# A greasy helical face and its polar rim: redesigning an antibody interface

The surface at stake here is a run of helices, greasy in the middle, with aromatic, leucine, valine and methionine side chains. A more polar stretch carries lysines, and a neighbouring loop has a proline and two acidic residues. It belongs to a DUF2059 domain-containing protein from Xanthomonadaceae. The binder is an antibody Fv, and its heavy chain does most of the covering. The structures and binding effects described here all come from computational prediction; none has been measured.

Target: MPAVATDSAASRLAQAARFDYATKLATTLALQGHIPKANFDCVAAIPLGTYTGPIAGFIGSKLNTDEIATALSFYESPVGGKYTQYGIVQFYKLKAIPEDLTVPDIDKNEMQQIVAFSRSSAGVKLMAPDFSRGMVLAAKSAEDKELVACGYKGAL

Starting binder: VH: EVQLVQSGAEVKEPGSSVKVSCKASGGNLFRSTVSWVRQAPGQGLEWMGVIIPILHYINYAQKFQGRVTITADESTTTVYMELSSLRSDDTALYYCARDGLRTKKKKIKLRWFDPWGQGTLVTVSS VL: AIRMTQSPSSLSASVGDRVTITCRASQSVRWALNWYQQKPGKAPKVLIYGASNLASGVPSRFSGSGSGTDFTLTISRLQPEDFATYYCQQSLGDALSFGGGTKVEIK

Computed backbone of the complex, before any changes:
Amino acid sequence: MPAVATDSAASRLAQAARFDYATKLATTLALQGHIPKANFDCVAAIPLGTYTGPIAGFIGSKLNTDEIATALSFYESPVGGKYTQYGIVQFYKLKAIPEDLTVPDIDKNEMQQIVAFSRSSAGVKLMAPDFSRGMVLAAKSAEDKELVACGYKGAL
Amino acid sequence: EVQLVQSGAEVKEPGSSVKVSCKASGGNLFRSTVSWVRQAPGQGLEWMGVIIPILHYINYAQKFQGRVTITADESTTTVYMELSSLRSDDTALYYCARDGLRTKKKKIKLRWFDPWGQGTLVTVSS
Amino acid sequence: AIRMTQSPSSLSASVGDRVTITCRASQSVRWALNWYQQKPGKAPKVLIYGASNLASGVPSRFSGSGSGTDFTLTISRLQPEDFATYYCQQSLGDALSFGGGTKVEIK
């Protein structure tokens, strides 16, 4: 079989930064209330792993080994966890979802660590708007198979 | 109390661009959610777009897509809105506003705009 | 985009009056609706968030009610400083929109 995009470092990064979670969430929120409930329940049950593999493959196509290691060092750290959670909270806020989520308290020193990462070679790539679009596109084929299996025939 | 301070009024020719700045007094906007809203003379409020600098997140209202660019400068903690290809009907007062995160025991509830900047009048001559 | 319709577009009232302003959304915004006050030459100021929650420092004579598509701002005892224009604003999702405004004038 051709190489499976299960590189443990890239897959770890997709999970630690919750890129797979965020990509699935964007789809489920776009469909909620817009398709029959049975079809939506099927979509909501799509395994997170459907997104992890394609996203890990995309990460590996854009970042070299050193950049992935730098990103893992950040995202697996306490400050990286806060940054990721802050992003999820802002995502729910921007989508007007009434959710009881803990807002992380990011202090001045932690902020400086986030800024330092954002200026690294890895951070410049990962935090660019193109990168997020690339991850969505990388997962689209696998996602579309699951959406069809759930009875959704439209385009996203 | 935090105040948003915007750059001064501008008079522009049709077809040109304008860039308006927004800065927090005594703080910074890097971790804030900042929206831009305009108000033509005698008219209501119109949302233009949003930025969250720390997340590198930007979203524009469809009406302005392709003409508006919202950016932030981390070093000065300033947010900018640039509107290009100006027309006379772009004459308006342009506001920045912080999209306040109201929490109860650190749990998100809702969003609203507080505070607002003082506004920047942009006049596009005919 | 969700269209917001405010009524009336203007009204005249006396100090002490009870004033009611309504806002209707073209589709449900649940309770993601805010009210702002704007005085001439000033930036808008939030009064009510999430349909019914009074913003910090706003006098208790202001109240909000409603959910879904129909919302009301009430001023129970109009004061001289309340003559202003009021805007509703939906905050459901990314595409925000404002109502057309209601100008409250002295009778």
């Amino acid at each position: 079989m051709p190489a499976v995009a299960t590189d443990s470092a890239a897959s770890r990064l997709a999970q630690a930064a919750r890129f797979d979670y965020a990509t699935k969430l964007a789809t489920t929120l776009a469909l909620q209330g817009h398709i029959p409930k049975a079809n939506f329940d099927c979509v909501a049950a799509i395994p997170l792993g459907t997104y992890t593999g394609p996203i890990a493959g995309f990460i590996g196509s854009k970042l070299n080994t050193d950049e992935i290691a730098t990103a893992l060092s950040f995202y697996e750290s306490p400050v990286g966890g806060k940054y990721t959670q802050y992003g999820i909270v802002q995502f729910y806020k921007l989508k007007a979802i009434p959710e009881d989520l803990t807002v992380p308290d990011i202090d001045k020193n932690e902020m400086q660590q986030i800024v330092a990462f954002s200026r690294s070679s890895a951070g410049v790539k990962l935090m660019a708007p193109d990168f997020s679009r690339g991850m969505v596109l990388a997962a689209k084929s696998a996602e579309d198979k699951e959406l069809v299996a759930c009875g959704y025939k439209g385009a996203l | 109390e935090v105040q948003l301070v915007q750059s001064g009024a501008e008079v522009k020719e049709p077809g040109s661009s304008v860039k308006v700045s927004c800065k927090a007094s005594g703080g910074n906007l890097f971790r804030s959610t900042v929206s831009w809203v305009r108000q033509a003379p005698g008219q209501g409020l119109e949302w233009m777009g949003v930025i969250i600098p720390i997340l590198h997140y930007i979203n524009y209202a469809q009406k302005f897509q392709g003409r508006v660019t919202i950016t932030a400068d981390e070093s000065t903690t300033t947010v900018y809105m640039e509107l290009s290809s100006l027309r006379s009907d772009d004459t308006a007062l342009y506001y920045c506003a912080r999209d306040g995160l109201r929490t109860k025991k650190k749990k998100i509830k809702l969003r609203w705009f507080d505070p607002w900047g003082q506004g920047t009048l942009v006049t596009v001559s005919s | 985009a969700i269209r917001m319709t405010q009524s009336p577009s203007s009204l005249s009232a006396s100090v002490g009056d009870r004033v009611t302003i309504t806002c209707r959304a073209s589709q449900s915004v649940r309770w993601a609706l805010n009210w702002y006050q704007q005085k001439p030459g000033k930036a808008p100021k939030v009064l009510i968030y999430g349909a019914s929650n009074l913003a910090s420092g706003v006098p208790s004579r202001f109240s909000g009610s409603g959910s879904g598509t129909d919302f009301t701002l009430t001023i129970s005892r109009l004061q001289p400083e309340d003559f202003a224009t009021y805007y509703c604003q939906q905050s459901l999702g990314d595409a925000l929109s404002f109502g057309g405004g209601t100008k409250v004038e002295i009778k």

H: and L: mark the binder's heavy and light chains, and a residue without a prefix belongs to the target. Numbers run sequentially along each chain, not by an antibody numbering scheme. The starting design is the first baseline, and a mutant replaces it only if predicted to bind better.

## CDR loops on the helical face

After H:L55→A, does the binder bind the target more or less avidly? Far less avidly, the prediction says, so the baseline stays. H:L55 sits in CDR-H2, where its side chain packs against the target's Y83, Y86, G87 and Q90. With alanine there, the model finds no placement it can trust, so no new contacts can be read. The likely reason is size: alanine is too small to fill leucine's place.

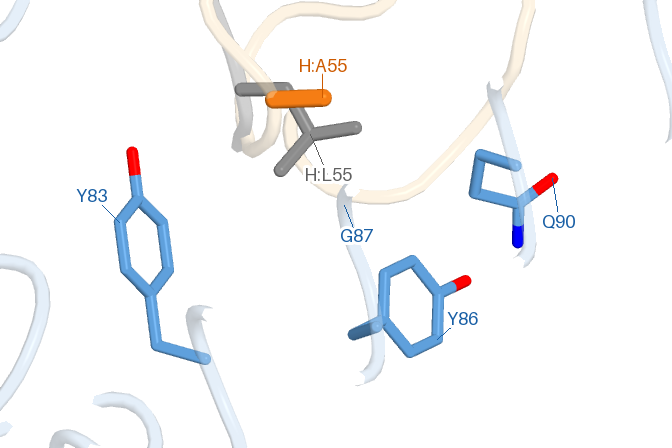
H:L55→A in CDR-H2, with the old side chain in gray, the new one in orange and the target's Y83, Y86, G87 and Q90 in blue. Each close-up shows one of several predicted models, with close polar atoms joined by dashes; the description keeps to bonds found in a majority of the models.

Could you be kind and say whether after H:T33→K the binder attaches to the target better than before? No, it is predicted to attach far less well, and the baseline holds. H:T33, in CDR-H1, is a small polar residue that hydrogen-bonds to Q90 and K93. The lysine mutant has no dependable pose. Lysine is longer and brings a positive charge close to the target's own K93, which probably repels it.

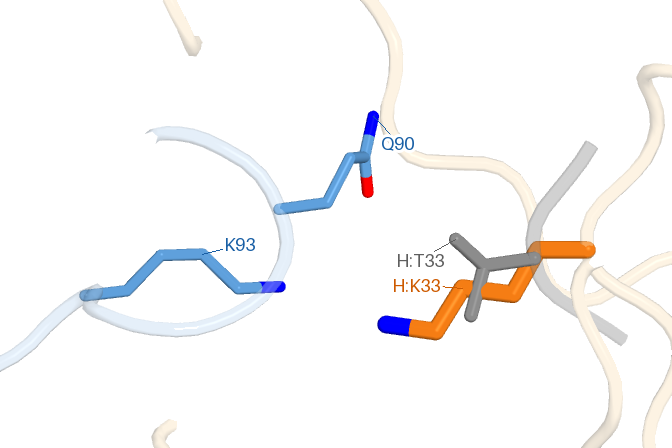
H:T33→K in CDR-H1, beside the target's Q90 and K93.

Could H:D99→V boost the avidity of the binder for the target? No, it likely reduces predicted binding by a wide margin, and the baseline is kept. H:D99 is in CDR-H3, and its backbone hydrogen-bonds to K93. Valine has a backbone too, so that contact alone doesn't explain the loss, and the mutant's pose is too uncertain to help. One plausible factor is that valine removes a negative charge near a positively charged lysine.

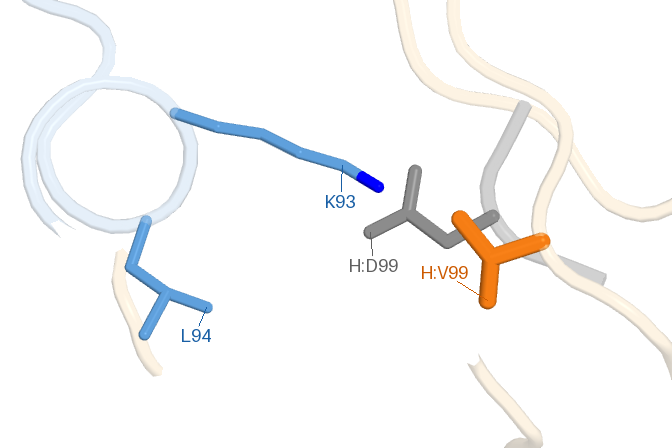
H:D99→V in CDR-H3, beside the target's K93 and L94.

I am working through a panel of designs and would really appreciate your view: does H:T33→W make the binder stick better to the target? No, it makes predicted binding much worse, so the baseline is unchanged. This is the same CDR-H1 position as before, now with a large aromatic side chain in place of threonine's hydrogen bonds to Q90 and K93. Again the model commits to no pose. Tryptophan is probably too bulky for a spot that holds a small polar residue.

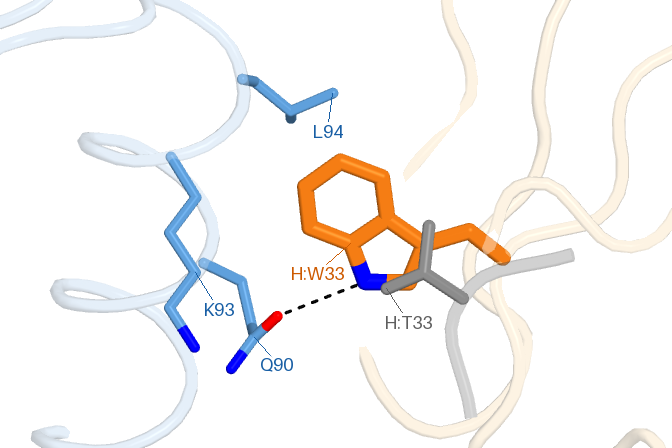
H:T33→W in CDR-H1, beside the target's Q90, K93 and L94.

For binding to the target, is the variant with H:H56→K, H:D99→W and L:W31→V an upgrade or a downgrade? A steep downgrade, by prediction, and the baseline stands. In the baseline, H:H56 in CDR-H2 packs on M127, the backbone of H:D99 bonds to K93, and L:W31 in CDR-L1 packs on P98. None of the three replacements has a reliable position. The mutations came together, so the loss can't be pinned on any one of them, though H:D99→W does remove the same negative charge as H:D99→V.

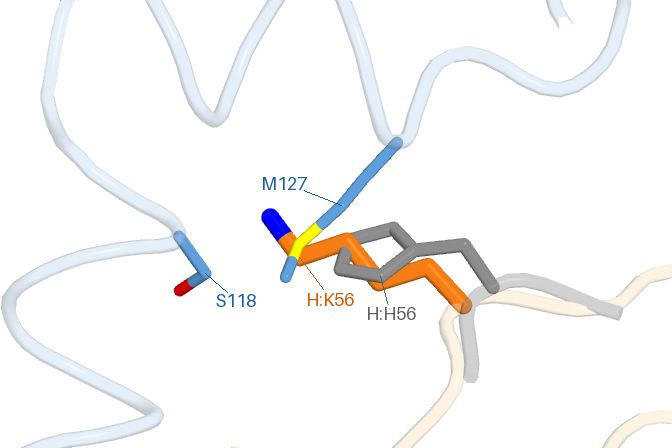
H:H56→K in CDR-H2, one of three mutations in this mutant, beside the target's S118 and M127.

## CDR-H3 and its neighbour CDR-H1

Rate H:G100→D, H:K106→I and H:K107→R together as positive, negative, or null for affinity. Null, most likely: predicted binding is about level, and the baseline is retained. All three lie in CDR-H3. H:D100 has as little to do with K93 as the glycine did. H:I106 swaps a backbone-to-backbone hydrogen bond with V103 for one with L101, and now packs on V103. H:R107 still packs on D100 and adds a salt bridge to it. Meanwhile the unmutated H:I108 loses its packing on V89. Gains and losses may roughly cancel, but the trio can't be separated.

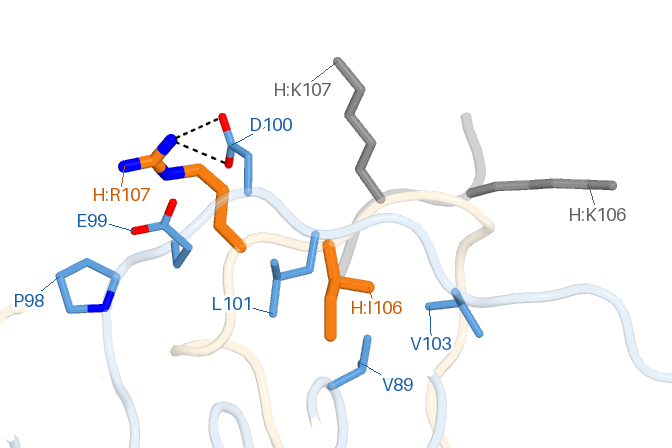
H:K106→I and H:K107→R in CDR-H3, with the old binder laid onto the new pose, near the target's V89, P98, E99, D100, L101 and V103.

After H:R31→L, does the binder bind the target more or less avidly? More avidly, by prediction, and this mutant becomes the baseline. H:R31 sits in CDR-H1. Its backbone hydrogen-bonds to Y86, while its side chain bonds to the backbone of I106 and packs on M111. Leucine keeps the backbone bond and the M111 contact, and replaces the polar link to I106 with packing. An uncharged, greasy side chain plausibly suits isoleucine and methionine better. Elsewhere, L:R30 gains a bond to the backbone of A96, and H:T33 loses its bond to Q90.

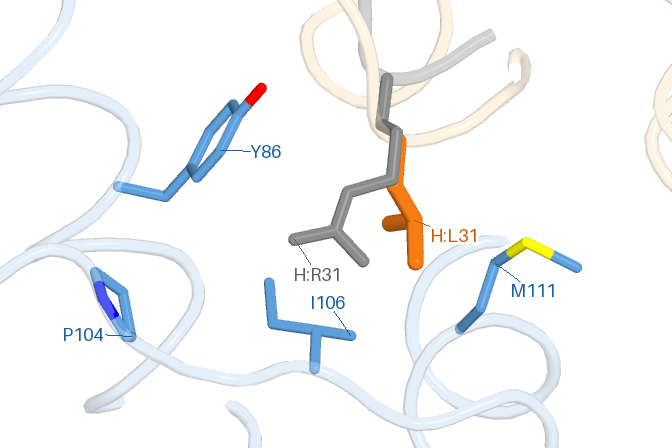
H:R31→L in CDR-H1, beside the target's Y86, P104, I106 and M111.

Could you be kind and say whether after H:K109→L the binder attaches to the target better than before? Yes, it is predicted to attach better, and it is carried forward as the baseline. H:K109, in CDR-H3, makes only glancing contact with D100, despite their opposite charges. H:L109 packs on V89, K93 and L101 instead. A hydrophobic side chain probably gains more here, with valine and leucine in reach, than a lysine that hardly engages the aspartate.

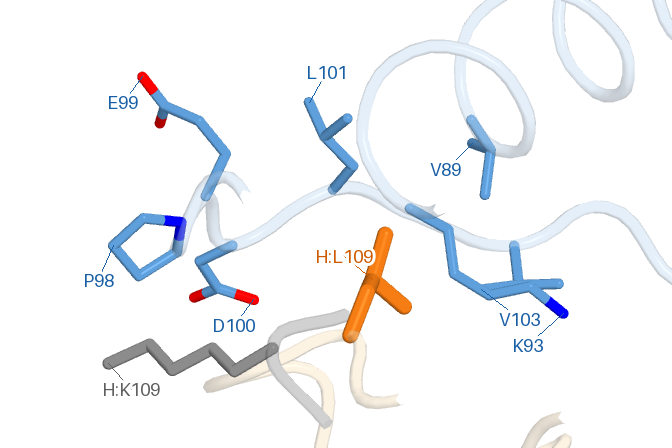
H:K109→L in CDR-H3, near the target's V89, K93, P98, E99, D100, L101 and V103.

## Position 55 of CDR-H2

Could H:L55→V boost the avidity of the binder for the target? No, it likely reduces predicted binding severely, and the baseline remains. Valine keeps the packing on Y83 and Y86 but loses G87 and Q90. Further off, H:L109 gives up V89 and L101, and H:R111 gives up L94. Valine is just as hydrophobic in character but smaller, so the shortfall is probably one of reach.

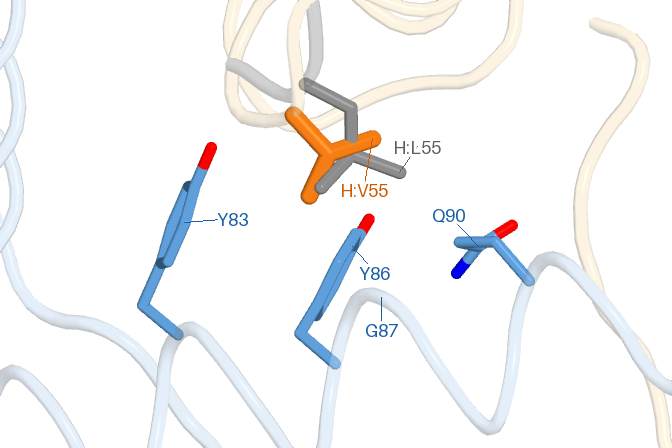
H:L55→V in CDR-H2, beside the target's Y83, Y86, G87 and Q90.

I am working through a panel of designs and would really appreciate your view: does H:L55→Y make the binder stick better to the target? No, it makes predicted binding much worse, and the baseline is not replaced. Tyrosine packs on Y83, Y86 and G87 and even hydrogen-bonds to the backbones of Y83 and G87, but it loses Q90. Its neighbour H:I54 loses its backbone bond to Y83 and its packing on Y86, and H:E74 no longer packs on V115. H:F30, H:I52 and H:H56 each pick up a contact. The bulkier ring probably disturbs its surroundings more than its new bonds repay.

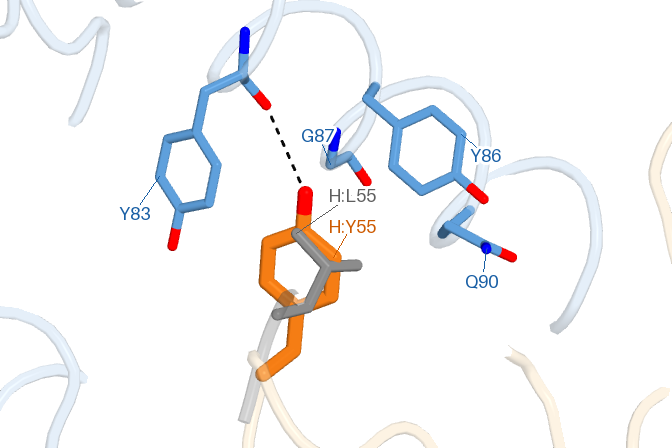
H:L55→Y in CDR-H2, beside the target's Y83, Y86, G87 and Q90.

## CDR-H3, CDR-H2 and the light-chain edge

For binding to the target, is the H:L110→Y variant an upgrade or a downgrade? Neither; it is predicted to be a sideways move, and the baseline stays put. H:L110, in CDR-H3, only grazes K93, and the tyrosine has no lasting contact with the target. Nearby, H:L109 loses V89 and H:R111 loses L94, while L:D94 gains packing on L94. A side chain so little involved with the target probably leaves little to win or lose.

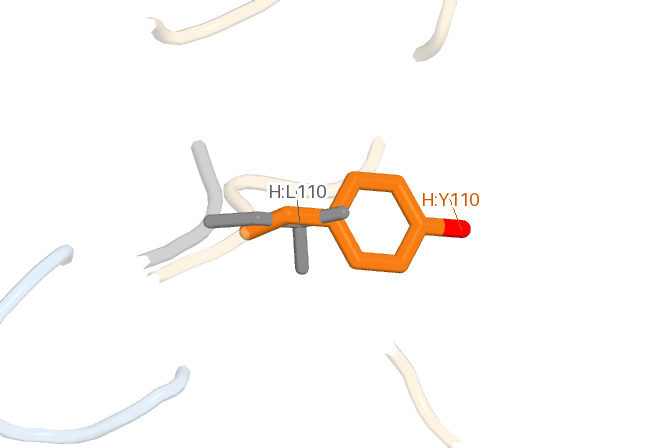
H:L110→Y in CDR-H3, where no target residue is close enough to be drawn.

Rate H:I54→L, H:G100→A and H:I108→Y together as positive, negative, or null for affinity. Positive, most likely: predicted binding improves, and the triple mutant is the new baseline. In CDR-H2, H:L54 keeps everything the isoleucine had: the backbone bond to Y83 and packing on Y83, Y86 and I114. In CDR-H3, H:A100 still only brushes K93, while H:Y108 trades a slight touch on E99 for packing on P98. L:W31 loses P98, but H:I52 gains Y86, H:H56 gains S118 and L:D94 gains L94. Tyrosine against proline is the clearest new contact at a mutated position, but nothing here isolates its share.

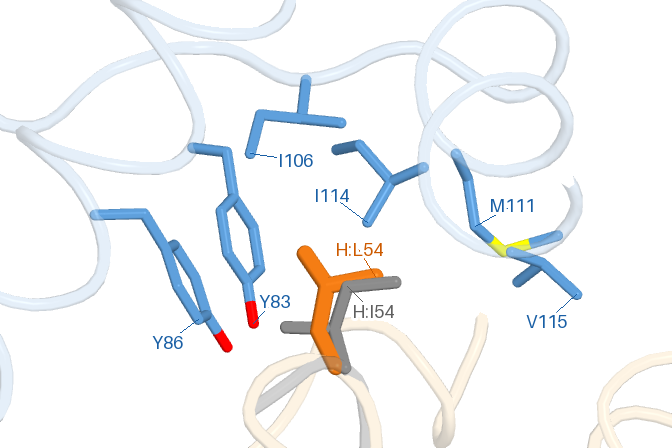
H:I54→L in CDR-H2, one of three mutations in this mutant, near the target's Y83, Y86, I106, M111, I114 and V115.

After L:D94→P, does the binder bind the target more or less avidly? Apparently neither; predicted binding looks about unchanged, so the baseline is kept. L:D94 lies in CDR-L3 and packs on L94, and the proline does the same. With the aspartate in no salt bridge in this baseline, its charge probably counts for little.

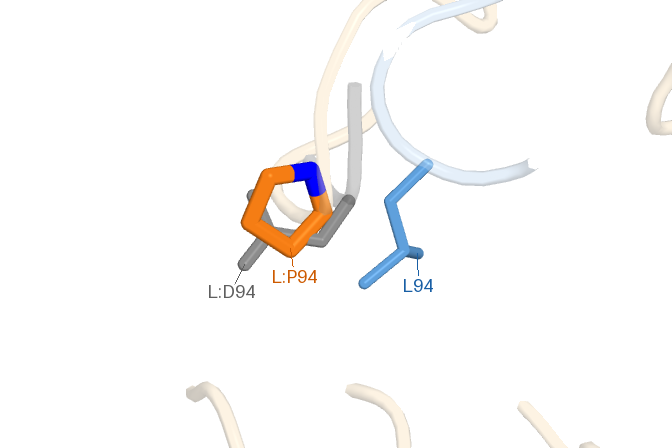
L:D94→P in CDR-L3, beside the target's L94.

## CDR-H1 and CDR-H2 over the hydrophobic patch

Could you be kind and say whether after H:F30→S the binder attaches to the target better than before? No, it is predicted to attach far less well, and the baseline is untouched. H:F30, in CDR-H1, packs on M111 and V115. Serine keeps only M111. H:E74 also loses V115, and L:R30 loses its bond to the backbone of K95, while H:L31 gains Y86 and H:L54 gains M111. A small polar side chain is probably a poor stand-in for a large aromatic one against methionine and valine.

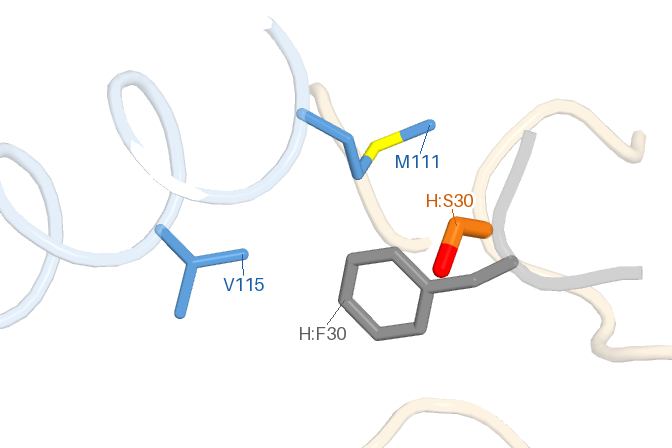
H:F30→S in CDR-H1, beside the target's M111 and V115.

Could H:L54→K boost the avidity of the binder for the target? No, it likely reduces predicted binding drastically, and the baseline survives. Lysine still packs on Y83 and picks up G87, but loses Y86, I114 and the backbone bond to Y83. The whole pose shifts: H:F30 leaves M111 and V115 for Y83, and H:L31 loses its backbone bond to Y86. A charged side chain is probably a bad fit for this greasy patch.

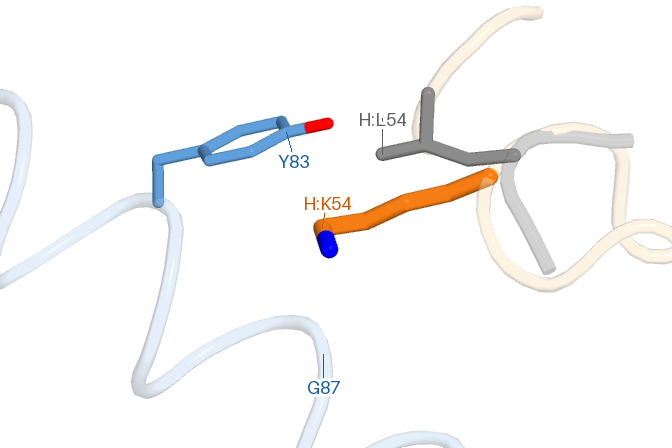
H:L54→K in CDR-H2, with the old binder laid onto the new pose, near the target's Y83 and G87.

## The complex as a whole

The best design overall is the triple mutant with H:I54→L, H:G100→A and H:I108→Y, built on H:R31→L and H:K109→L. It is predicted to bind far better than the starting design.

Final binder: VH: EVQLVQSGAEVKEPGSSVKVSCKASGGNLFLSTVSWVRQAPGQGLEWMGVIIPLLHYINYAQKFQGRVTITADESTTTVYMELSSLRSDDTALYYCARDALRTKKKKYLLRWFDPWGQGTLVTVSS VL: AIRMTQSPSSLSASVGDRVTITCRASQSVRWALNWYQQKPGKAPKVLIYGASNLASGVPSRFSGSGSGTDFTLTISRLQPEDFATYYCQQSLGDALSFGGGTKVEIK

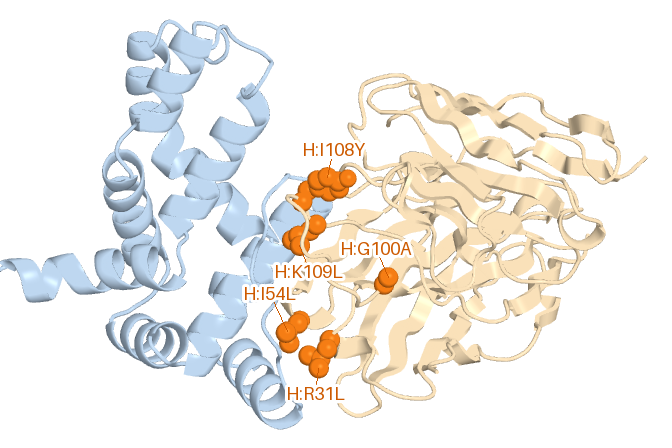
The whole final complex, with the target in pale blue, the binder in pale orange and the side chains that differ from the start as orange spheres.

## What this target wants from a binder

The predictions favor a heavy chain that meets the helices with well-sized hydrophobic side chains. Position H:55 wants leucine: alanine and valine are smaller, tyrosine is larger, and all three are predicted to do far worse. H:54 suits isoleucine or leucine over Y83, Y86 and I114, but not lysine. H:30 favors phenylalanine over serine against M111 and V115, and H:31 favors leucine over arginine.

Around Q90 and K93, the predictions favor restraint. H:33 does best with small, polar threonine; lysine and tryptophan both fail badly. H:99 is best left as aspartate, since valine alone is costly, and tryptophan appears only in a losing trio.

Further along CDR-H3, leucine at H:109 pays off against V89, K93 and L101. Tyrosine at H:108 is promising against P98, though its benefit is not separated from that of its two partners. H:110 and L:94 tolerate the changes tried. The things to avoid are charge over the greasy patch, bulk at H:33, and any assumption that extra hydrogen bonds will make up for a side chain of the wrong size.